# Reading a minibinder's interface with a fungal lectin domain

The target is a ricin B lectin domain-containing protein from Hydnomerulius pinastri MD-312, possibly just one domain of it.

Target sequence: MSVTIPTGTYLIKNANDGSYMTVANTGGAGIAVTLDYGTNTSGEIWNVTPTANGGYTIQNYGNGYFLTPSGTGVTTEDANHTWLIPTNSQIVYTFSIQDASSVANGLGMDSQTTGTPVLYEALSNNDNRQCWYFLAKEPVGA

Starting design, a 93-residue minibinder: SLEDFIDSLSDDAADKLRKMLSPSGGGFEVIDFEIESDGNTSGLLIATRDGDEYYVRYFLIENPDSVDELLFPIEADSEDEAREKFDDRISQL

The two are predicted to dock like this:
Amino acid sequence: MSVTIPTGTYLIKNANDGSYMTVANTGGAGIAVTLDYGTNTSGEIWNVTPTANGGYTIQNYGNGYFLTPSGTGVTTEDANHTWLIPTNSQIVYTFSIQDASSVANGLGMDSQTTGTPVLYEALSNNDNRQCWYFLAKEPVGA
Amino acid sequence: SLEDFIDSLSDDAADKLRKMLSPSGGGFEVIDFEIESDGNTSGLLIATRDGDEYYVRYFLIENPDSVDELLFPIEADSEDEAREKFDDRISQL
């Protein structure tokens, strides 16, 4: 069975308001992941790679660290973390981003837009804030 | 029809989509397509042949008039394979 999301570099866009997952700081591990409108920076680009068990790693292209849960939010960290990315029927063409190690939880946007953290929260089957598009993106300078 | 859908887009979005479907500008053949719309958002899944290259491609079109490619293109080696991969993608999404 072929993987749904091929290995590649993507913009991860929230369907609720069209903002993108990004890391604004090029510093080390532990940087919070936020939502902002496109800035054409490497911090908004993510390497998505299938794992052997049907999940994915999501690695920031700009800083090289992996998307991982951290409290009520997400950060980029040295150690990889596995996510499930199932289709989300709430909005056609979208996916959930679900914690493979805690499948009741996943990613959503805050009720406010731009500059706010991406939330690690309980998944709901009718929440537009938890619907994500994966847009093919060639890296800057490649 | 596909042309009716493209004609419903802004000039900028239509130009972008046509350029994405045929980067050479030499034209392409449509093998199959499916359009689903939800309010201001439309998805276009399309299987094409451009010369010797067969692709199944997926596009997000949002009002106001943006066009982005969802996921990366799926390559195929023949029209039959392109149709098979198109049908598989429909069942996945």

The binder lays its fourth strand and the following loop along the target's last strand. Binder E69 and L71 form backbone hydrogen bonds with target A136 and F134, while L71 and F72 also rest on the target's N-terminal stretch. Nearby, binder L60 and L70 cover target Y133, and binder Y58 meets target Y93.

All structures and outcomes here come from computation, not experiment. Each candidate adds substitutions to the reference, the best design so far, which stays in place unless beaten.

## 1. L71S

Problem: What does serine do at binder loop position 71?

Solution: L71S is predicted to be very harmful. Leucine packs against target I5 and P6; with serine, the complex cannot be modelled reliably. A small polar side chain probably leaves that nonpolar patch uncovered.

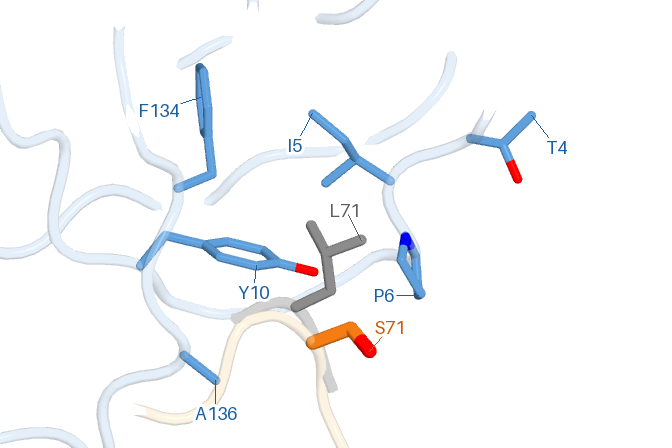
L71S near target I5, P6 and F134, with the old side chain gray, the new one orange and target residues blue. Throughout, dashed lines are the polar contacts of just the one model drawn; the description keeps to bonds found in a majority of the models.

## 2. L71K

Problem: How does the longer lysine fare there?

Solution: The prediction for L71K is strongly harmful, with no dependable binding mode. Lysine offers more hydrocarbon than serine, but its charge likely suits target I5 and P6 poorly.

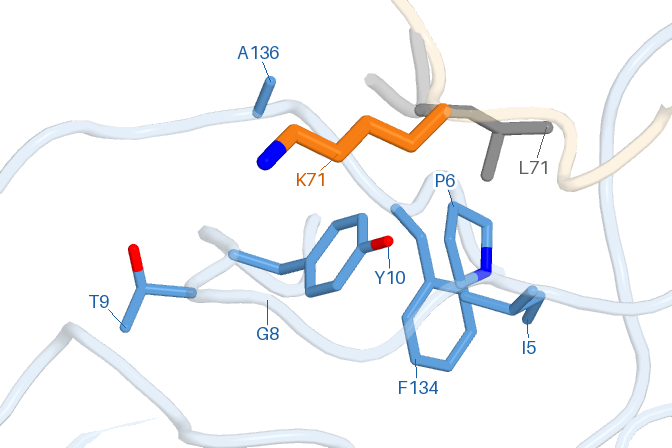
L71K beside target I5, P6 and Y10.

## 3. D68E/F72L

Problem: What follows from a longer acid in strand 4 and a smaller loop residue?

Solution: D68E/F72L is predicted to be harmless, without gain. Binder E68 still touches target L135. L72 keeps target G8, Y10 and A136, trades T9 for P6, and adds a backbone hydrogen bond to Y10.

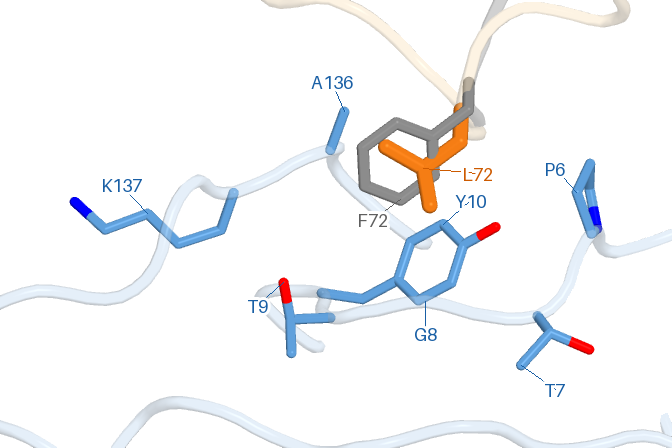
F72L among target P6, G8, Y10 and A136.

## 4. D38E

Problem: What if an acid in strand 1 grows by one carbon?

Solution: D38E comes out as harmless in the prediction. Aspartate has no stable target contact and glutamate only grazes target V92, apparently too little to matter.

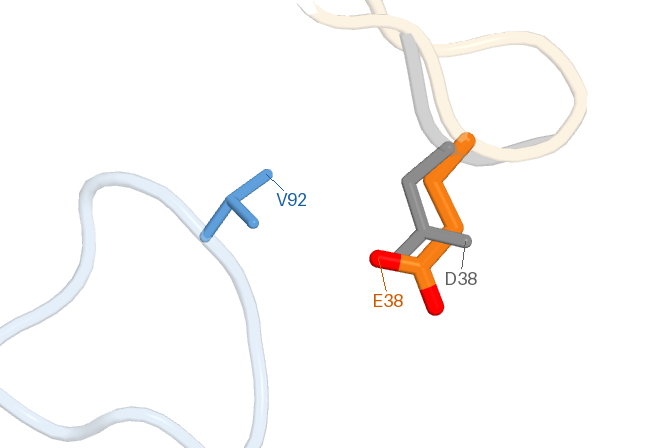
D38E near target V92.

## 5. F72L

Problem: How does F72L behave alone?

Solution: By itself, F72L is predicted to be harmless. Leucine again reaches target P6 and bonds to Y10 through its backbone, while binder L70 loses target Y133 and L135. The aromatic ring seems dispensable.

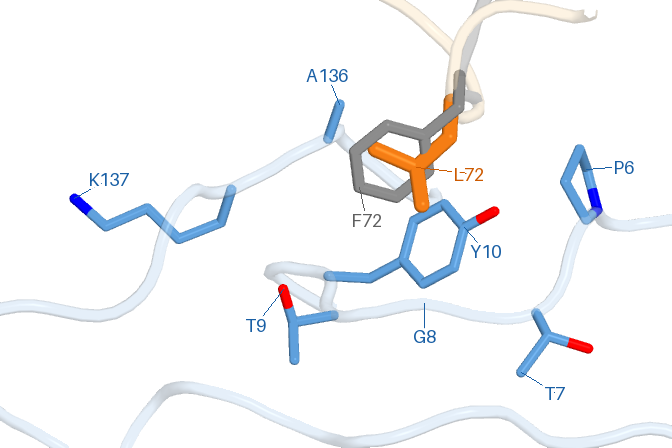
F72L beside target P6, T9 and Y10.

## 6. R89V

Problem: What does valine do in helix 3?

Solution: R89V is predicted to be harmful. Arginine hydrogen-bonds to the backbone of target T4, which valine's side chain cannot do. Losing that tether may explain why the binder's placement becomes uncertain.

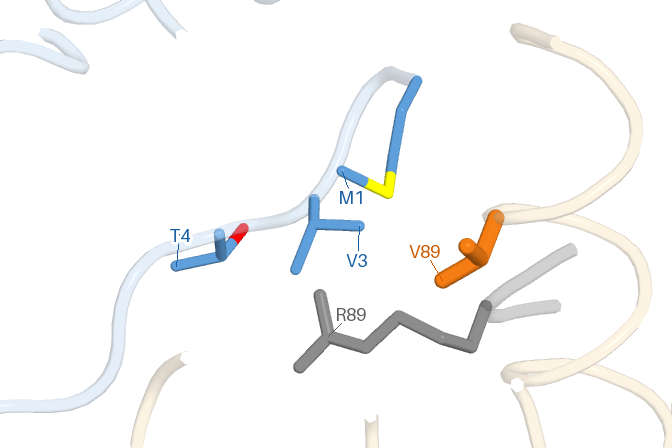
R89V near target M1, V3 and T4.

## 7. L70M/L93Y

Problem: What comes of methionine in the loop and tyrosine at the binder's C-terminus?

Solution: Together, L70M/L93Y is predicted to be harmless. Position 70 keeps target Y133 and swaps L135 for target Y93. The binder's last residue, formerly just brushing target T87, now meets target V3 and Y93. The rearranged packing brings no net advantage.

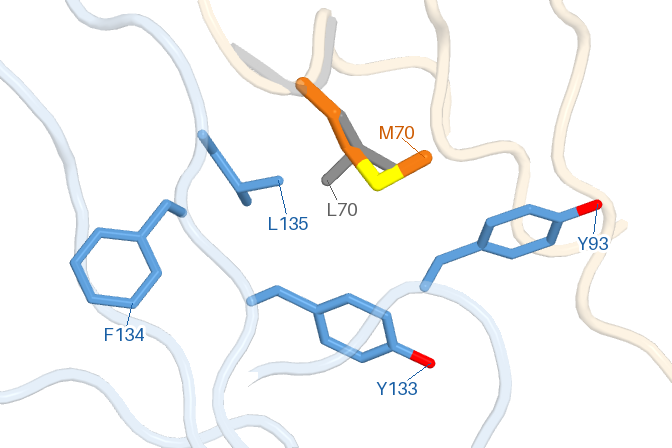
L70M beside target Y93, Y133 and L135.

## 8. G43L

Problem: What happens when a glycine in strand 2 gains a side chain?

Solution: The predicted effect of G43L is harmless. Glycine skims target Y93, whereas leucine packs against both V92 and Y93. Extra contact at this edge appears to add little.

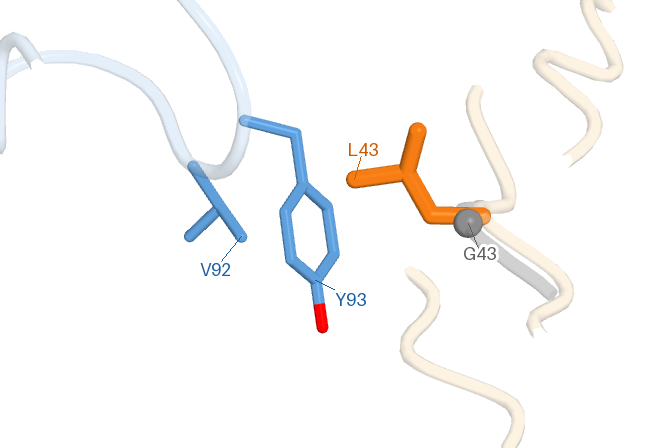
G43L next to target V92 and Y93.

## 9. E62P/L71W

Problem: How do proline in strand 3 and tryptophan in the loop combine?

Solution: E62P/L71W is predicted to be severely harmful, leaving no credible complex. Proline removes the salt bridge to target K13 and may distort the strand, while tryptophan may crowd target I5 and P6. Either could be responsible.

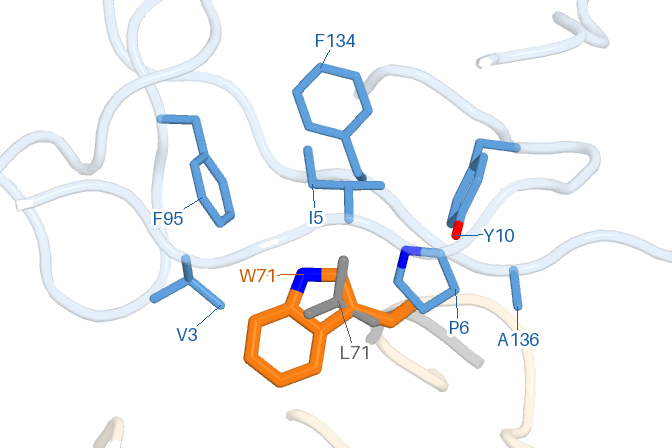
L71W among target I5, P6, Y10 and F95.

## 10. L70R

Problem: What does arginine do at loop position 70?

Solution: L70R is predicted to be very harmful, and the binder finds no reliable position. Leucine covers target Y133 and L135. Since methionine was tolerated in candidate 7, the likely trouble is a bulky charged group on this nonpolar surface.

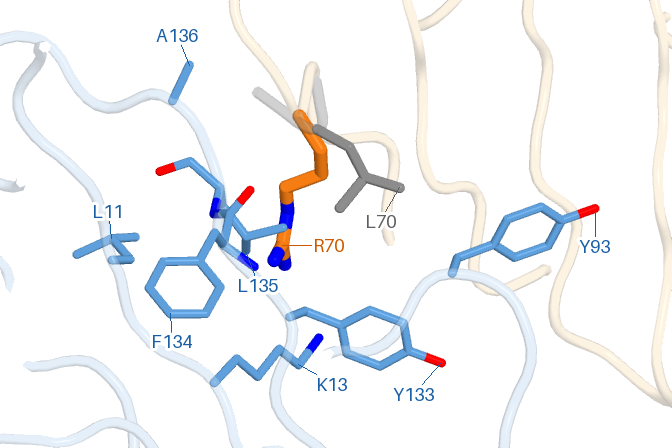
L70R laid onto the reference's pose, near target K13, Y133 and L135.

## 11. L60V/L71I

Problem: What if two leucines become other branched hydrophobic residues?

Solution: The pair L60V/L71I is predicted to be strongly harmful, with no trustworthy docking. Valine may fall short of target Y133, or isoleucine may fit I5 and P6 badly. Their effects cannot be separated, but hydrophobicity alone seems insufficient.

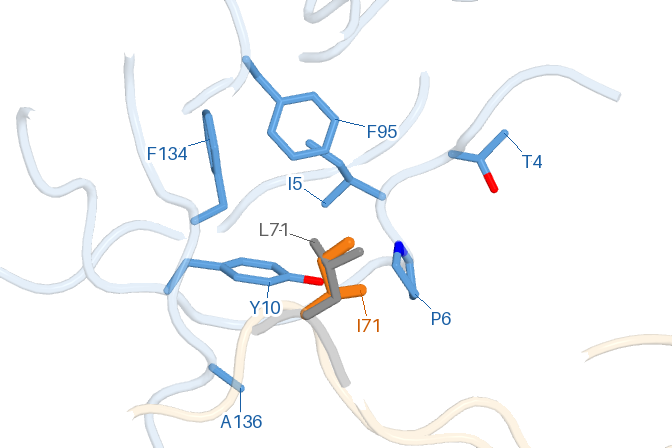
L71I beside target I5, P6 and F134.

## 12. E69R

Problem: What does reversing a charge in strand 4 do?

Solution: E69R is predicted to be harmful, and the binding mode becomes doubtful. Glutamate holds target A136 through backbone atoms that arginine also has, so the contacts do not explain this result.

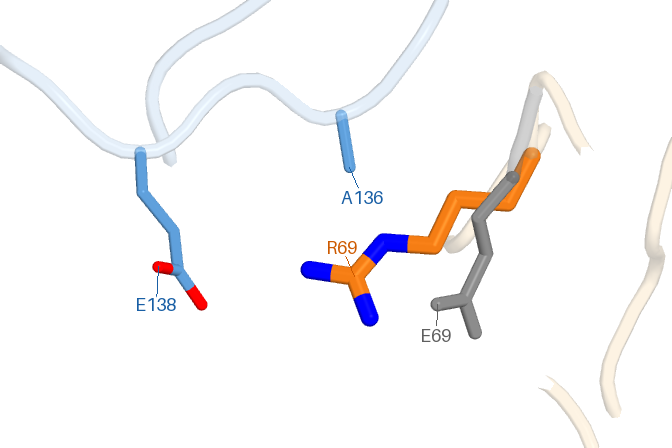
E69R near target A136 and E138.

## 13. F72Q

Problem: How does a polar amide fare at position 72?

Solution: F72Q is predicted to be helpful and becomes the reference. Like leucine, glutamine touches target P6, G8, Y10 and A136 and makes a backbone bond to Y10. It also hydrogen-bonds to the backbone of target T9, plausibly the deciding difference. The gain comes despite losing the salt bridge from binder E62 to target K13.

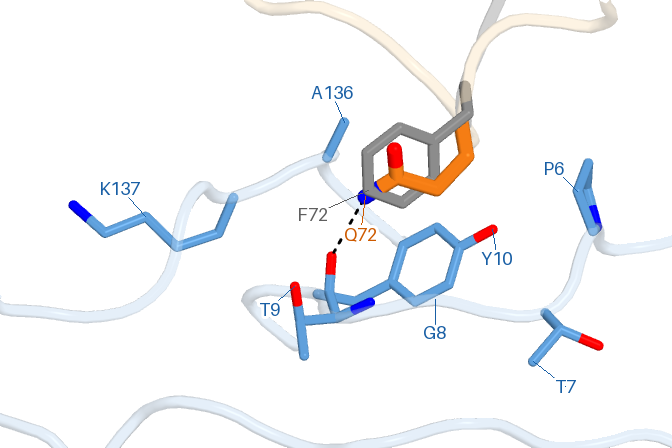
F72Q among target P6, T9, Y10 and A136.

## 14. Y58I/E69Q

Problem: With Q72 in place, what comes of changing strands 3 and 4 together?

Solution: Y58I/E69Q is predicted to be helpful, and both substitutions join the reference. Binder I58 gives up tyrosine's contact with target Y93, while Q69 holds target A136 just as glutamate did. Elsewhere, the salt bridge to target K13 returns and binder L93 reaches target F95. The binder may be settling differently, but neither substitution can be credited alone.

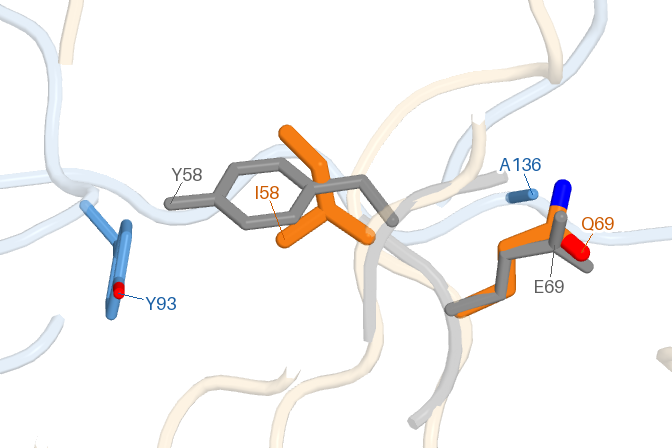
Y58I and E69Q with target Y93 and A136.

## 15. E36R/L60P

Problem: What do arginine in strand 1 and proline in strand 3 do?

Solution: In the prediction, E36R/L60P is severely harmful, yielding no convincing complex. Binder E36 only grazes target Y93, whereas L60 packs against Y133. A strand-breaking proline is the likelier culprit, though arginine is not tested alone.

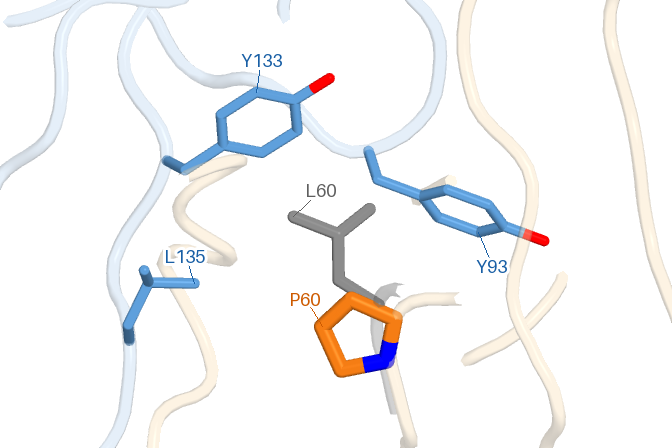
L60P laid onto the reference's pose, near target Y93, Y133 and L135.

## 16. E36Y

Problem: How does an aromatic ring fare at position 36?

Solution: E36Y is predicted to be harmless. Tyrosine turns a glancing touch into packing against target V92 and Y93, while binder L93 shifts from target F95 to V3. As with G43L, covering this edge brings no clear gain.

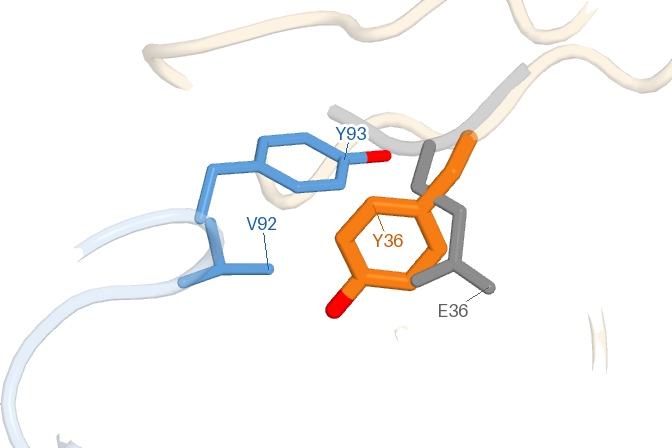
E36Y beside target V92 and Y93.

## 17. T48S

Problem: What if a threonine in strand 2 loses its methyl group?

Solution: T48S is predicted to be harmless. Neither side chain makes lasting contact with the target, which fits the unchanged outcome.

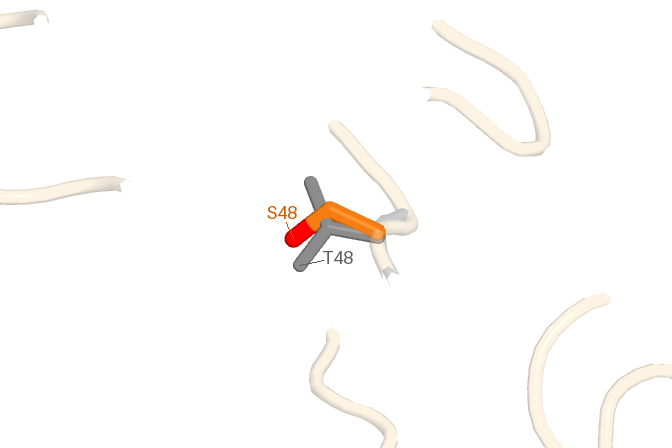
T48S, with no target residue close enough to draw.

## 18. E34I

Problem: What does isoleucine do in place of an acid in strand 1?

Solution: E34I is predicted to be helpful and is kept. Neither residue steadily touches the target, so contacts give no explanation. Isoleucine favors strands and might stabilize the binder's sheet.

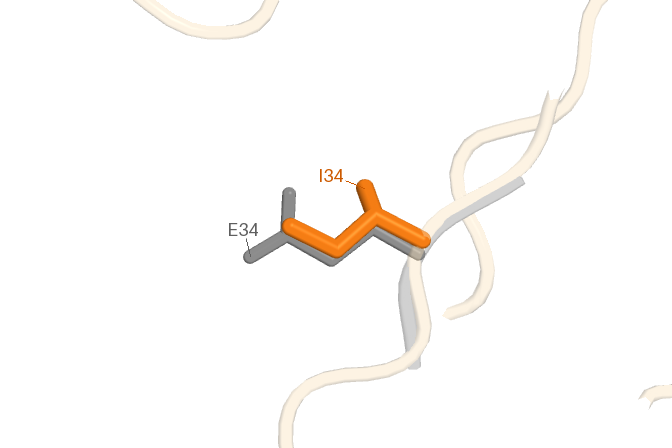
E34I, with no target residue close enough to draw.

## What this target wants

The best design carries E34I/Y58I/E69Q/F72Q. It is predicted to be far better than the start, with a confidently modelled interface.

Final sequence: SLEDFIDSLSDDAADKLRKMLSPSGGGFEVIDFIIESDGNTSGLLIATRDGDEYYVRIFLIENPDSVDQLLQPIEADSEDEAREKFDDRISQL

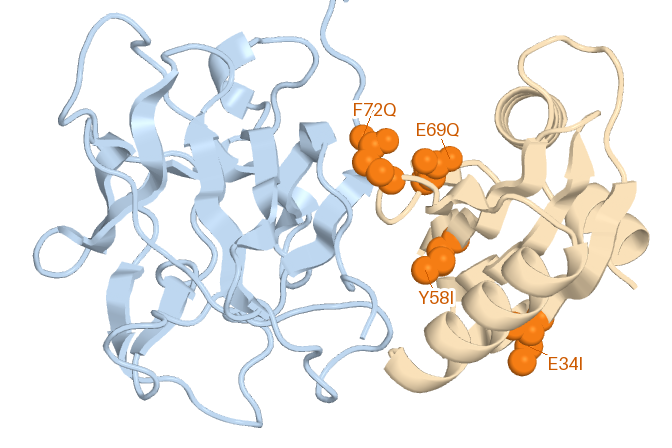
The final complex, with the target pale blue, the binder pale orange and side chains that differ from the start as orange spheres.

The predictions favor a binder whose backbone pairs with target F134 and A136 through positions 71 and 69. They favor leucine at 71, which ends up against target I5, Y10 and F95, and glutamine at 72, where it bonds to the target's T9 backbone. Target Y133 is best left covered by binder L60 and a nonpolar residue at 70, either leucine or apparently methionine.

Around this core, the modelled interface retains binder R89 on the backbone of target T4 and binder E62 against target K13. Isoleucine at 34 is favored without direct contact, as is I58 together with Q69.

The predictions argue against small or charged residues at binder position 71, arginine at 69 or 70, valine at 89 and, less certainly, proline in strand 3. Extra packing on target V92 and Y93 is tolerated but brings no predicted reward.